The binder covers a mostly helical surface of a phage head-tail connector protein from Bacillales, where nonpolar side chains lie among polar and charged ones. The binder itself is an 81-residue minibinder with three helices.

Target sequence: MLNRVLIRKPDIDNDIAEELIRTAKDRIKLRVGYYEDVFPSELESIVVEVVCAMYNRMQLNQEGVDSERVDVFSVKFIANLLDEYDEELEAFKRKVHEEELEVSGHAKLRFL

Starting binder sequence: NHVITDKELEELPQRYLNIVKNKRAFSLEDRRRYLKQIIAYLEEAAAQQGGKPSINLLNYIALFKTKLEFVEEEIEEAKQQ

Co-folded model of the target and the binder:
Amino acid sequence: MLNRVLIRKPDIDNDIAEELIRTAKDRIKLRVGYYEDVFPSELESIVVEVVCAMYNRMQLNQEGVDSERVDVFSVKFIANLLDEYDEELEAFKRKVHEEELEVSGHAKLRFL
Amino acid sequence: NHVITDKELEELPQRYLNIVKNKRAFSLEDRRRYLKQIIAYLEEAAAQQGGKPSINLLNYIALFKTKLEFVEEEIEEAKQQ
């Protein structure tokens, strides 16, 4: 995932890229309700787009704005990006829900 | 007279999505062209604000520039097939 970001944004600092990746993953996980440690590979392209958008935003904006205001815009900004993928994200949510029902149908809800 | 309101800015992403998802003959080239028009409109508004454009305006410029980057990649991939 970091390599895909570096290909598109070769000037990005690696530590910044990793933080943006973590932020994008967290927002996507909240949107789809997926909390496993391993991030789903089928959503990686969406993470890459969100990270690139966040980086473009950082480069256009100047430092010195209240960090609390920046965080609010980041959430709304990410939400606007994810709206384009709403059908794909909703399909992923249904797939995860169906897998949970199959586990429950075998009278097991979790690992031992 | 290139004054853009926050309401206009907030409506642009949904307007873009409505056109892209609902137009039967809206090709990747049509999408590229539309995104360039949106970006040019927003950048002209930013230039007319003097000093520094609002953060809200810059956020939407970044949003649409990113969409354009990914559309241009998709077009380039299609040409190699």
């Amino acid at each position: 995932m970091l390599n895909r970001v570096l290909i598109r944004k070769p000037d990005i600092d690696n530590d910044i890229a990793e933080e943006l990746i973590r932020t994008a993953k967290d927002r996507i996980k909240l949107r789809v309700g997926y909390y496993e440690d391993v991030f789903p590979s089928e959503l990686e392209s969406i993470v890459v787009e969100v990270v690139c958008a966040m980086y473009n935003r950082m480069q256009l904006n100047q430092e010195g704005v209240d960090s609390e205001r920046v965080d609010v815009f980041s959430v709304k900004f990410i939400a606007n990006l994810l709206d384009e993928y709403d059908e794909e994200l909703e399909a992923f949510k249904r797939k995860v829900h169906e897998e949970e029902l199959e586990v429950s149908g075998h009278a097991k809800l979790r690992f031992l | 007279n290139h004054v853009i309101t926050d309401k206009e800015l907030e409506e642009l992403p949904q307007r873009y999505l409505n056109i892209v998802k609902n137009k039967r003959a809206f090709s990747l080239e049509d999408r590229r062209r539309y995104l360039k028009q949106i970006i040019a409109y927003l950048e002209e508004a930013a230039a007319q604000q003097g000093g520094k454009p609002s953060i809200n305006l810059l956020n939407y410029i970044a949003l649409f520039k990113t969409k354009l980057e990914f559309v241009e990649e998709e077009i380039e991939e299609a040409k190699q097939q």

Every structure and binding outcome here is a computed prediction, with no measurement behind it.

At the start, the binder's helix 3 makes most of the contacts, from I55 to E73, with help from E10 and L17 on helix 1 and R31 on helix 2. Each round mutates the baseline, meaning the best binder so far, and is judged against it.

## Round 1: Y16I, L17V, T66Y

With Y16I, L17V and T66Y, predicted binding is reduced, and the baseline stays. Beforehand, binder Y16 grazes target E84, L17 rests against target D83 and E84, and T66 sits on target C52 and A53 while hydrogen bonding to N56. The mutant cannot be placed reliably. Tyrosine may be too large for threonine's spot, but any of the mutations could be responsible.

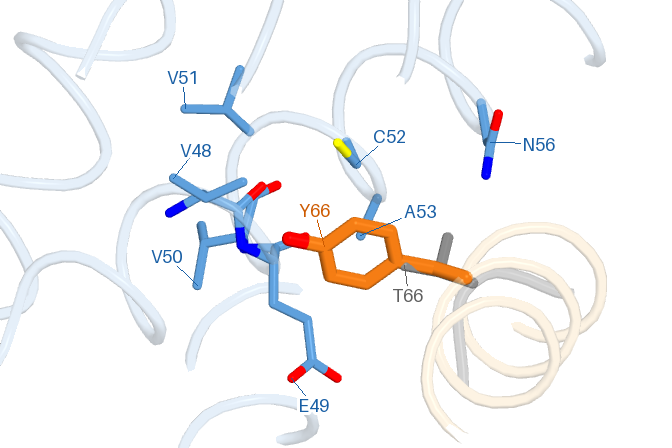
T66Y laid onto the earlier pose, with the old side chain gray, the new one orange and target residues, including C52, A53 and N56, blue. Throughout, dashed lines are the polar contacts of just the one model drawn; only those that persist from model to model count as bonds in the text.

## Round 2: K52N, I55V, F70N

K52N, I55V and F70N leave predicted binding about unchanged and are not kept. In the baseline, loop residue K52 has no lasting partner, I55 touches target F73, and F70 lies against target R8, V48, E49 and C52. Losing that ring looks costly, yet the mutant's position is uncertain, and the contacts do not explain the tolerance.

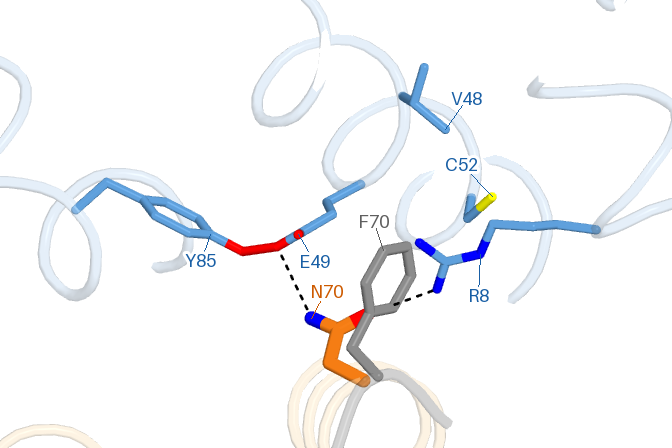
F70N beside target R8, V48, E49, C52 and Y85.

## Round 3: F70D

F70D alone is predicted to diminish binding and is dropped. No dependable pose emerges, but the old site offers a clue. Aspartate removes the ring and would bring a negative charge near target E49. Since the similarly sized, neutral asparagine is tolerated alongside other mutations, charge may matter more here than lost bulk.

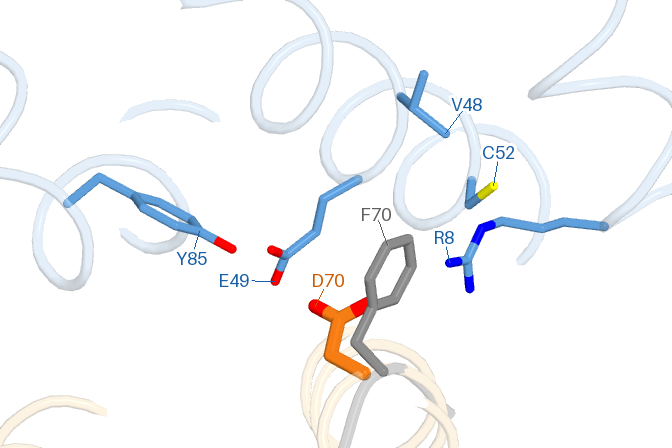
F70D laid onto the earlier pose, near target R8, V48, E49 and C52.

## Round 4: E10M, R31Y

Pairing E10M with R31Y makes the modelled interaction weaker, so neither is kept. Both original residues form salt bridges, binder E10 with target K76 and binder R31 with target E84. Their neutral replacements cannot pair charges this way, which may explain the loss, though the new arrangement is unclear and the two effects cannot be separated.

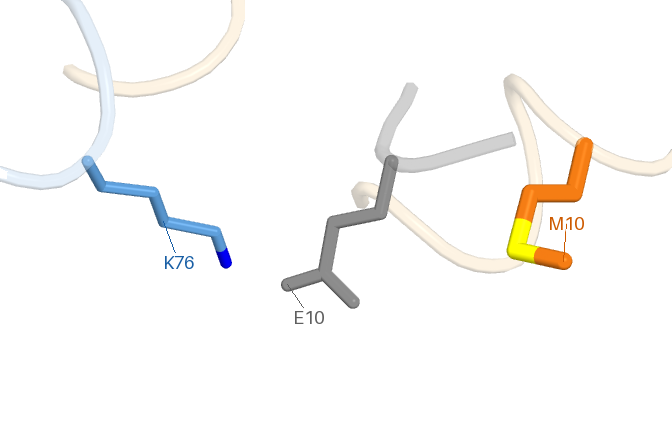
E10M laid onto the earlier pose, with target K76.

## Round 5: E10L

With E10L, predicted binding is improved, giving a new baseline. Leucine gives up the salt bridge to target K76 and only brushes that residue. Elsewhere, binder V20 meets target E84, binder L63 meets target L81, and binder K67 gains a salt bridge to target E49. The benefit may come from these additions more than from leucine's own contact.

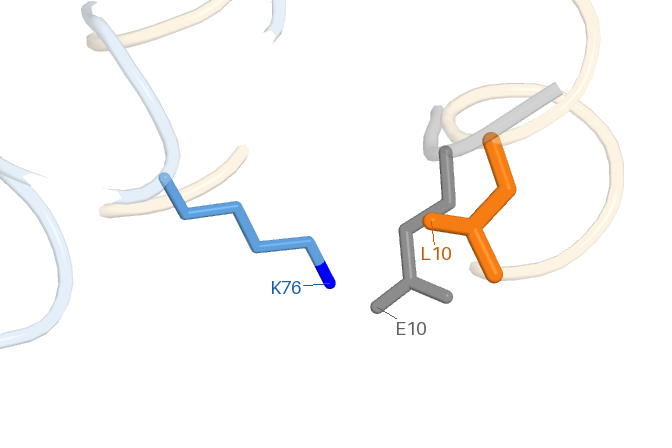
E10L beside target K76.

## Round 6: K21N, K67Y, E69D

K21N, K67Y and E69D make predicted binding much weaker and are discarded. Binder K21 has no regular partner, but K67 bridges target E49 and E84 and hydrogen bonds to the backbone of L81. Binder E69 pairs with target K9 and hydrogen bonds to target N56. Tyrosine removes a charge and aspartate shortens a reach, so both networks plausibly suffer, although no trustworthy pose confirms it.

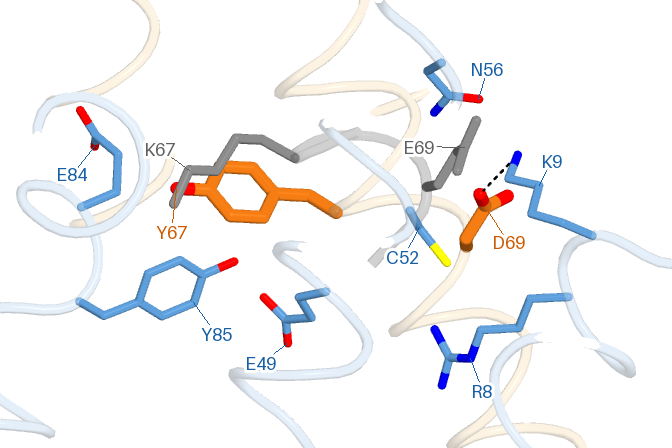
K67Y and E69D among target residues including K9, E49, N56 and E84.

## Round 7: P13A, A47R, N59D

Together, P13A, A47R and N59D are predicted to boost binding, and all three join the baseline. Binder positions 13 and 47 make no persistent target contact before or after. At 59, a hydrogen bond to target R57 becomes a salt bridge, and the aspartate also leans on target F77. That charge pairing is a likely contributor, though it is not tested alone.

The binder also shifts. Its L58 gains contact with target R57 and L60, while its L17 loses target D83 and its V20 and R31 lose target E84.

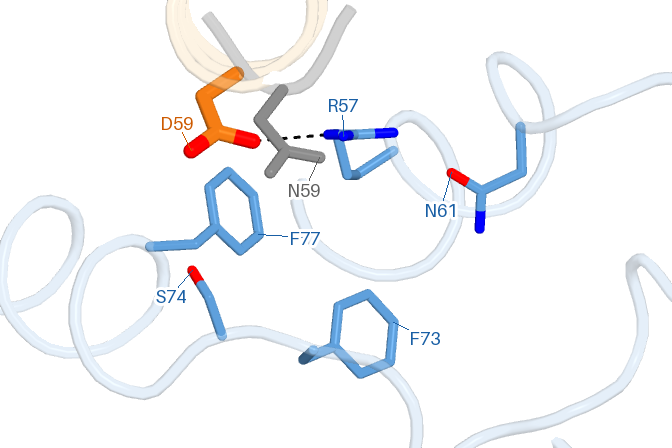
N59D with target R57, N61, F73, S74 and F77.

## Round 8: L63P, F70Y

After L63P and F70Y, predicted binding is greatly reduced, and the baseline holds. Binder L63 starts in light contact with target L81 and E84, and F70 against target R8, E49 and C52. The mutant has no reliable placement. Proline may distort helix 3, and tyrosine's added hydroxyl may fit poorly, but this round cannot divide the blame.

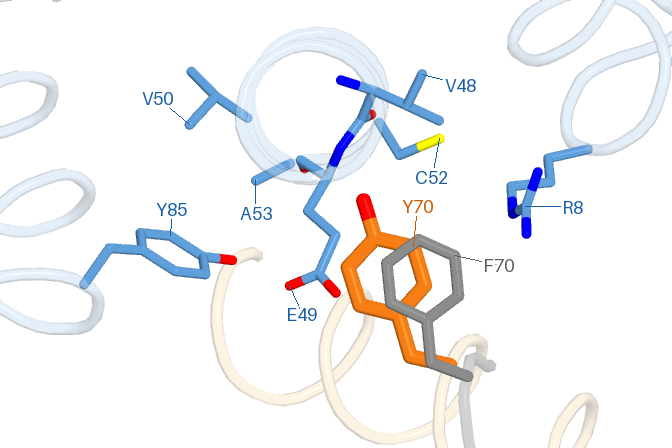
F70Y laid onto the earlier pose, near target R8, V48, E49 and C52.

## Round 9: D59K

D59K makes the modelled interaction far weaker and is rejected. Aspartate's salt bridge to target R57 and its contact with F77 disappear. The pose shifts, and lysine instead hydrogen bonds to target N80 and pairs with E84. A positive charge probably sits badly beside R57, and the new partners apparently do not compensate.

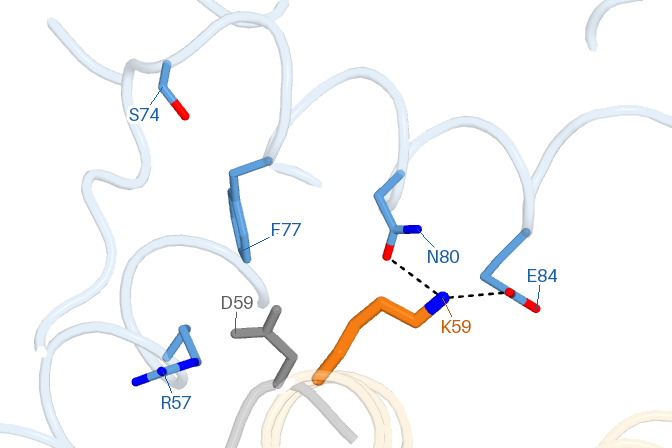
D59K with target R57, F77, N80 and E84.

## Round 10: L10E

L10E restores the original glutamate, and predicted binding is much stronger, making this the baseline. Neither side chain holds a steady target contact here. Binder L17 regains target D83, binder V20 and R31 regain target E84, and binder L58 leaves target R57.

The opposite swap helps in round 5, so the preference at position 10 seems to depend on the rest of the design. Local contacts do not explain it.

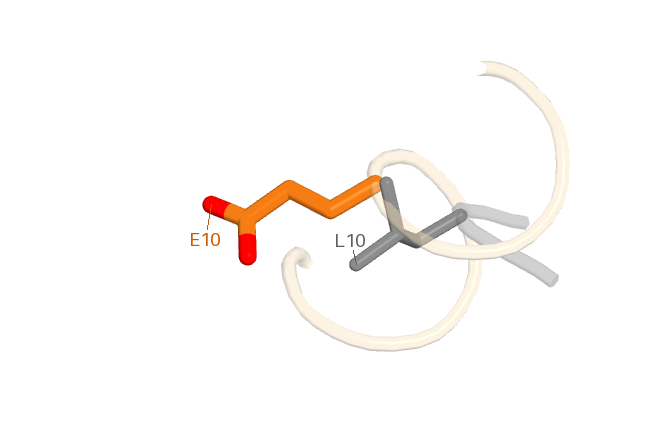
L10E, with no target residue close enough to draw.

## Round 11: L63P

On its own, L63P is predicted to diminish binding sharply, so leucine stays. Leucine nestles against target N80 and L81, whereas proline touches F77 and L81. Binder R31, Y60 and A62 lose their respective links to target E84, N80 and F77. Proline lacks the backbone hydrogen that a helix needs for its internal bonding, so a disturbed helix 3 could explain both this result and round 8.

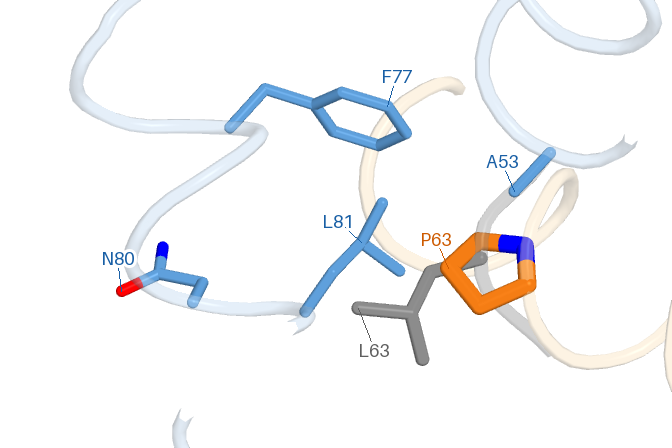
L63P beside target A53, F77, N80 and L81.

## Round 12: V20K, I61D, K67V

With V20K, I61D and K67V, predicted binding is far weaker, and none carries forward. In the baseline, binder V20 touches target E84, I61 touches target L60, and K67 bridges target E49 and E84. Aspartate is a poor partner for leucine, and valine cannot replace lysine's salt bridges. Either could matter, but the mutant's pose is unresolved.

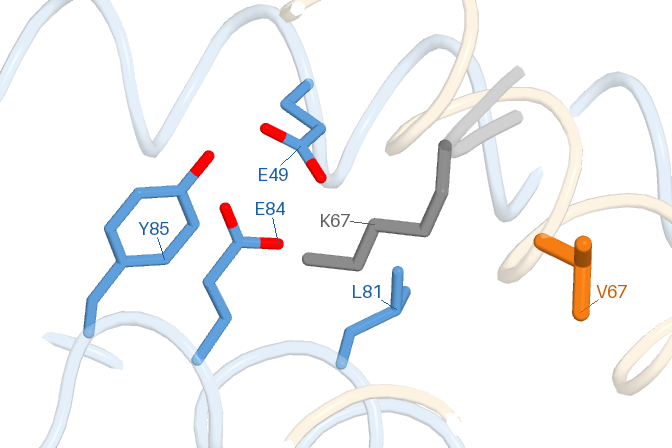
K67V laid onto the earlier pose, with target E49, L81, E84 and Y85.

## Round 13: Q14W, K23R

Q14W with K23R reduces predicted binding, and the pair is dropped. Binder position 14 has no consistent target contact in either form, while the loop's new R23 gains a salt bridge to target E84. Binder K21 gains one to target D83, and L63 reaches target F77. Meanwhile, binder L17 trades target D83 and E84 for N80, and E73 loses packing against target R8. This mixed exchange does not clearly explain the decline.

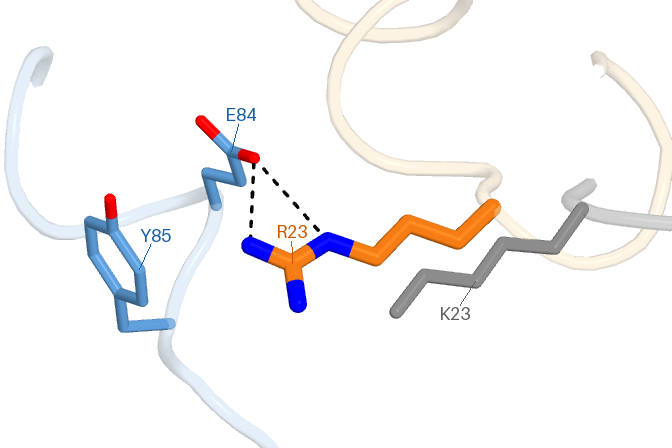
K23R near target E84 and Y85, with the old binder laid onto the new pose.

## Round 14: K23R

With K23R alone, predicted binding is essentially unchanged, and so the baseline stays. Neither lysine nor arginine keeps hold of the target here. This suggests that Q14W, alone or in combination, causes the previous round's decline, and that arginine's salt bridge depends on its surroundings.

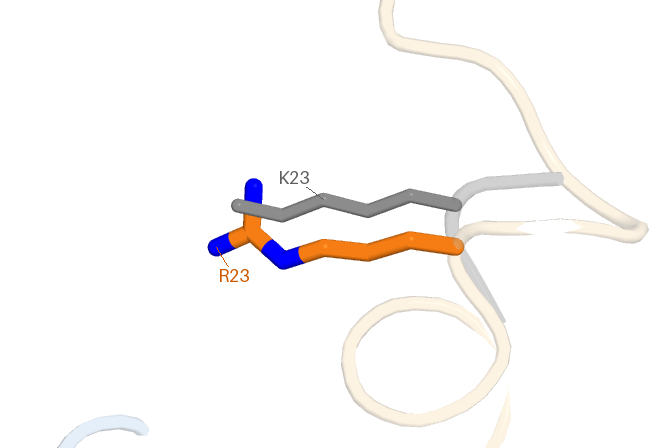
K23R, with no target residue near enough to show.

## Round 15: T66I

Under T66I, the modelled interaction gets much weaker, so threonine is retained. Isoleucine still rests on target C52 and A53 but has no hydroxyl to bond with target N56. The binder shifts, making new contacts through K23 and I55 while losing others through R31, D59 and Y60. Threonine's small size and hydrogen bond probably help seat the helix, which also fits the tyrosine result in round 1.

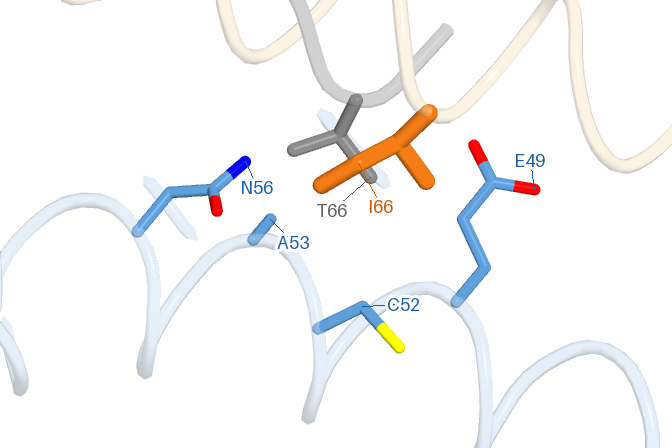
T66I beside target E49, C52, A53 and N56.

## Round 16: E69M

E69M greatly reduces predicted binding and is set aside. Glutamate forms a salt bridge with target K9 and a hydrogen bond with target N56, whereas methionine merely skims K9 and C52. Binder R31 also loses its bridge to target E84. A long side chain without the carboxylate appears insufficient for this polar site.

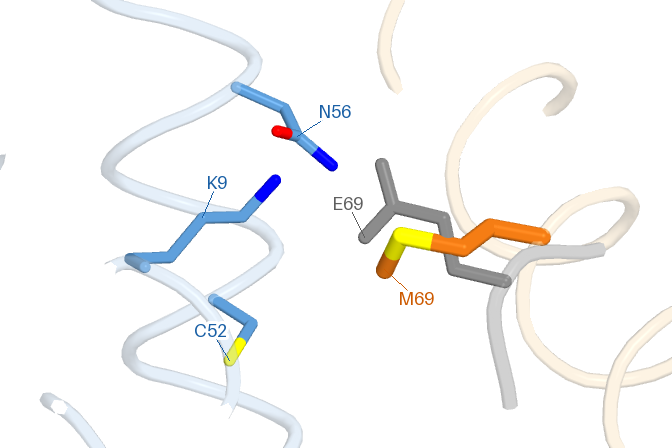
E69M with target K9, C52 and N56.

## Round 17: Y60Q, E69P

Y60Q and E69P leave predicted binding far weaker, and both are discarded. Binder Y60's hydrogen bond to target N80 fades to a glancing contact, and P69 engages neither target K9 nor N56. Nearby, binder F70 loses target V48 and C52, and E73 loses packing against target R8. Proline may both remove polar links and bend the helix, though Y60Q could share responsibility.

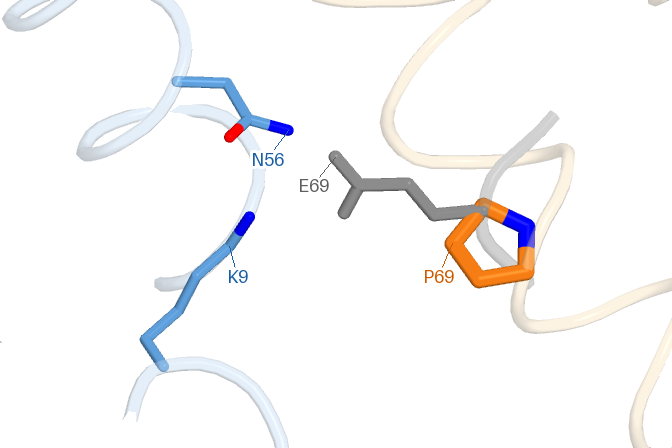
E69P with target K9 and N56.

## Round 18: K23R, I38F

When K23R is combined with I38F, predicted binding is improved, and both are kept. Binder R23 gains a salt bridge to target E84 as R31 loses its own. Binder K21 pairs with target D83 and touches E84, while L17 moves from those residues to target N80.

Position 38, on helix 2, has no sustained target contact either way. Because K23R alone makes little difference, phenylalanine may act indirectly, perhaps by adjusting how the binder's helices fit together. Similar contacts appear in round 13, so they cannot fully explain the gain.

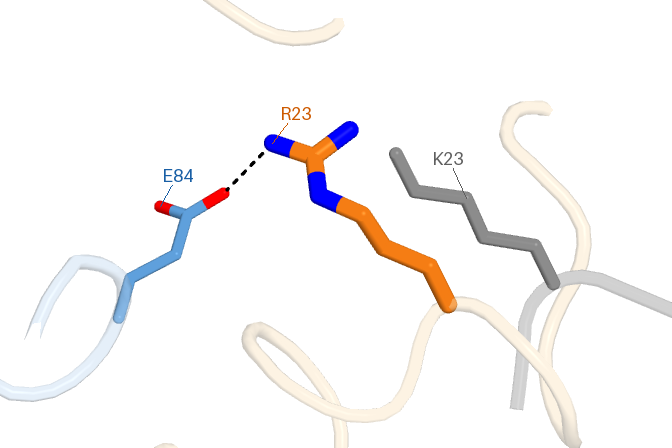
K23R beside target E84.

## What this target wants

The round 18 design is the best overall. It carries P13A, K23R, I38F, A47R and N59D, its interface is confidently modelled, and its predicted binding is much stronger than at the start.

Final binder sequence: NHVITDKELEELAQRYLNIVKNRRAFSLEDRRRYLKQFIAYLEEAARQQGGKPSINLLDYIALFKTKLEFVEEEIEEAKQQ

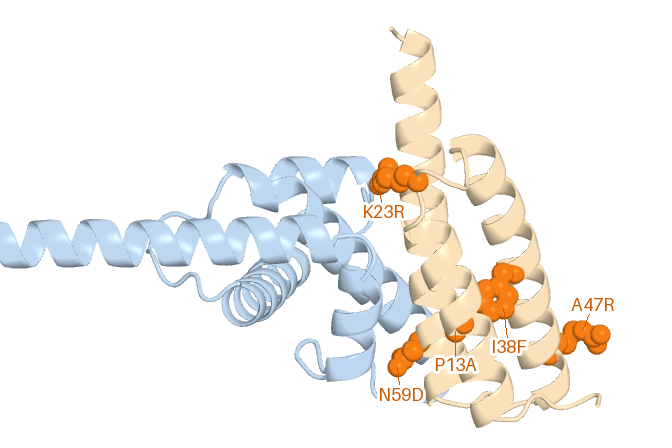
The final complex, with the target pale blue, the binder pale orange and side chains that differ from the start as orange spheres.

The predictions favor an unbroken helix 3 with well-matched polar side chains. Single mutations give the clearest evidence at three binder positions: an aspartate at 59 facing target R57, a small hydrogen-bonding threonine at 66 facing target N56, and a glutamate at 69 reaching target K9 and N56. Leucine at binder position 63 suits the helix and lies against target N80 and L81.

Lysine at binder position 67, between target E49 and E84, also looks favored, as do Y60 by target N80 and the nonpolar I61 by target L60, though these are changed only in combinations. Binder F70 covers the patch around target V48 and C52, but the asparagine result leaves open whether a ring is essential. Beyond helix 3, positive side chains at binder positions 21 and 23 complement target D83 and E84, although the value of R23, like that of E10, depends on the surrounding sequence.

In the binder, the predictions argue against proline within helix 3, a positive charge at 59, a negative charge at 70, and nonpolar replacements at 66 or 69.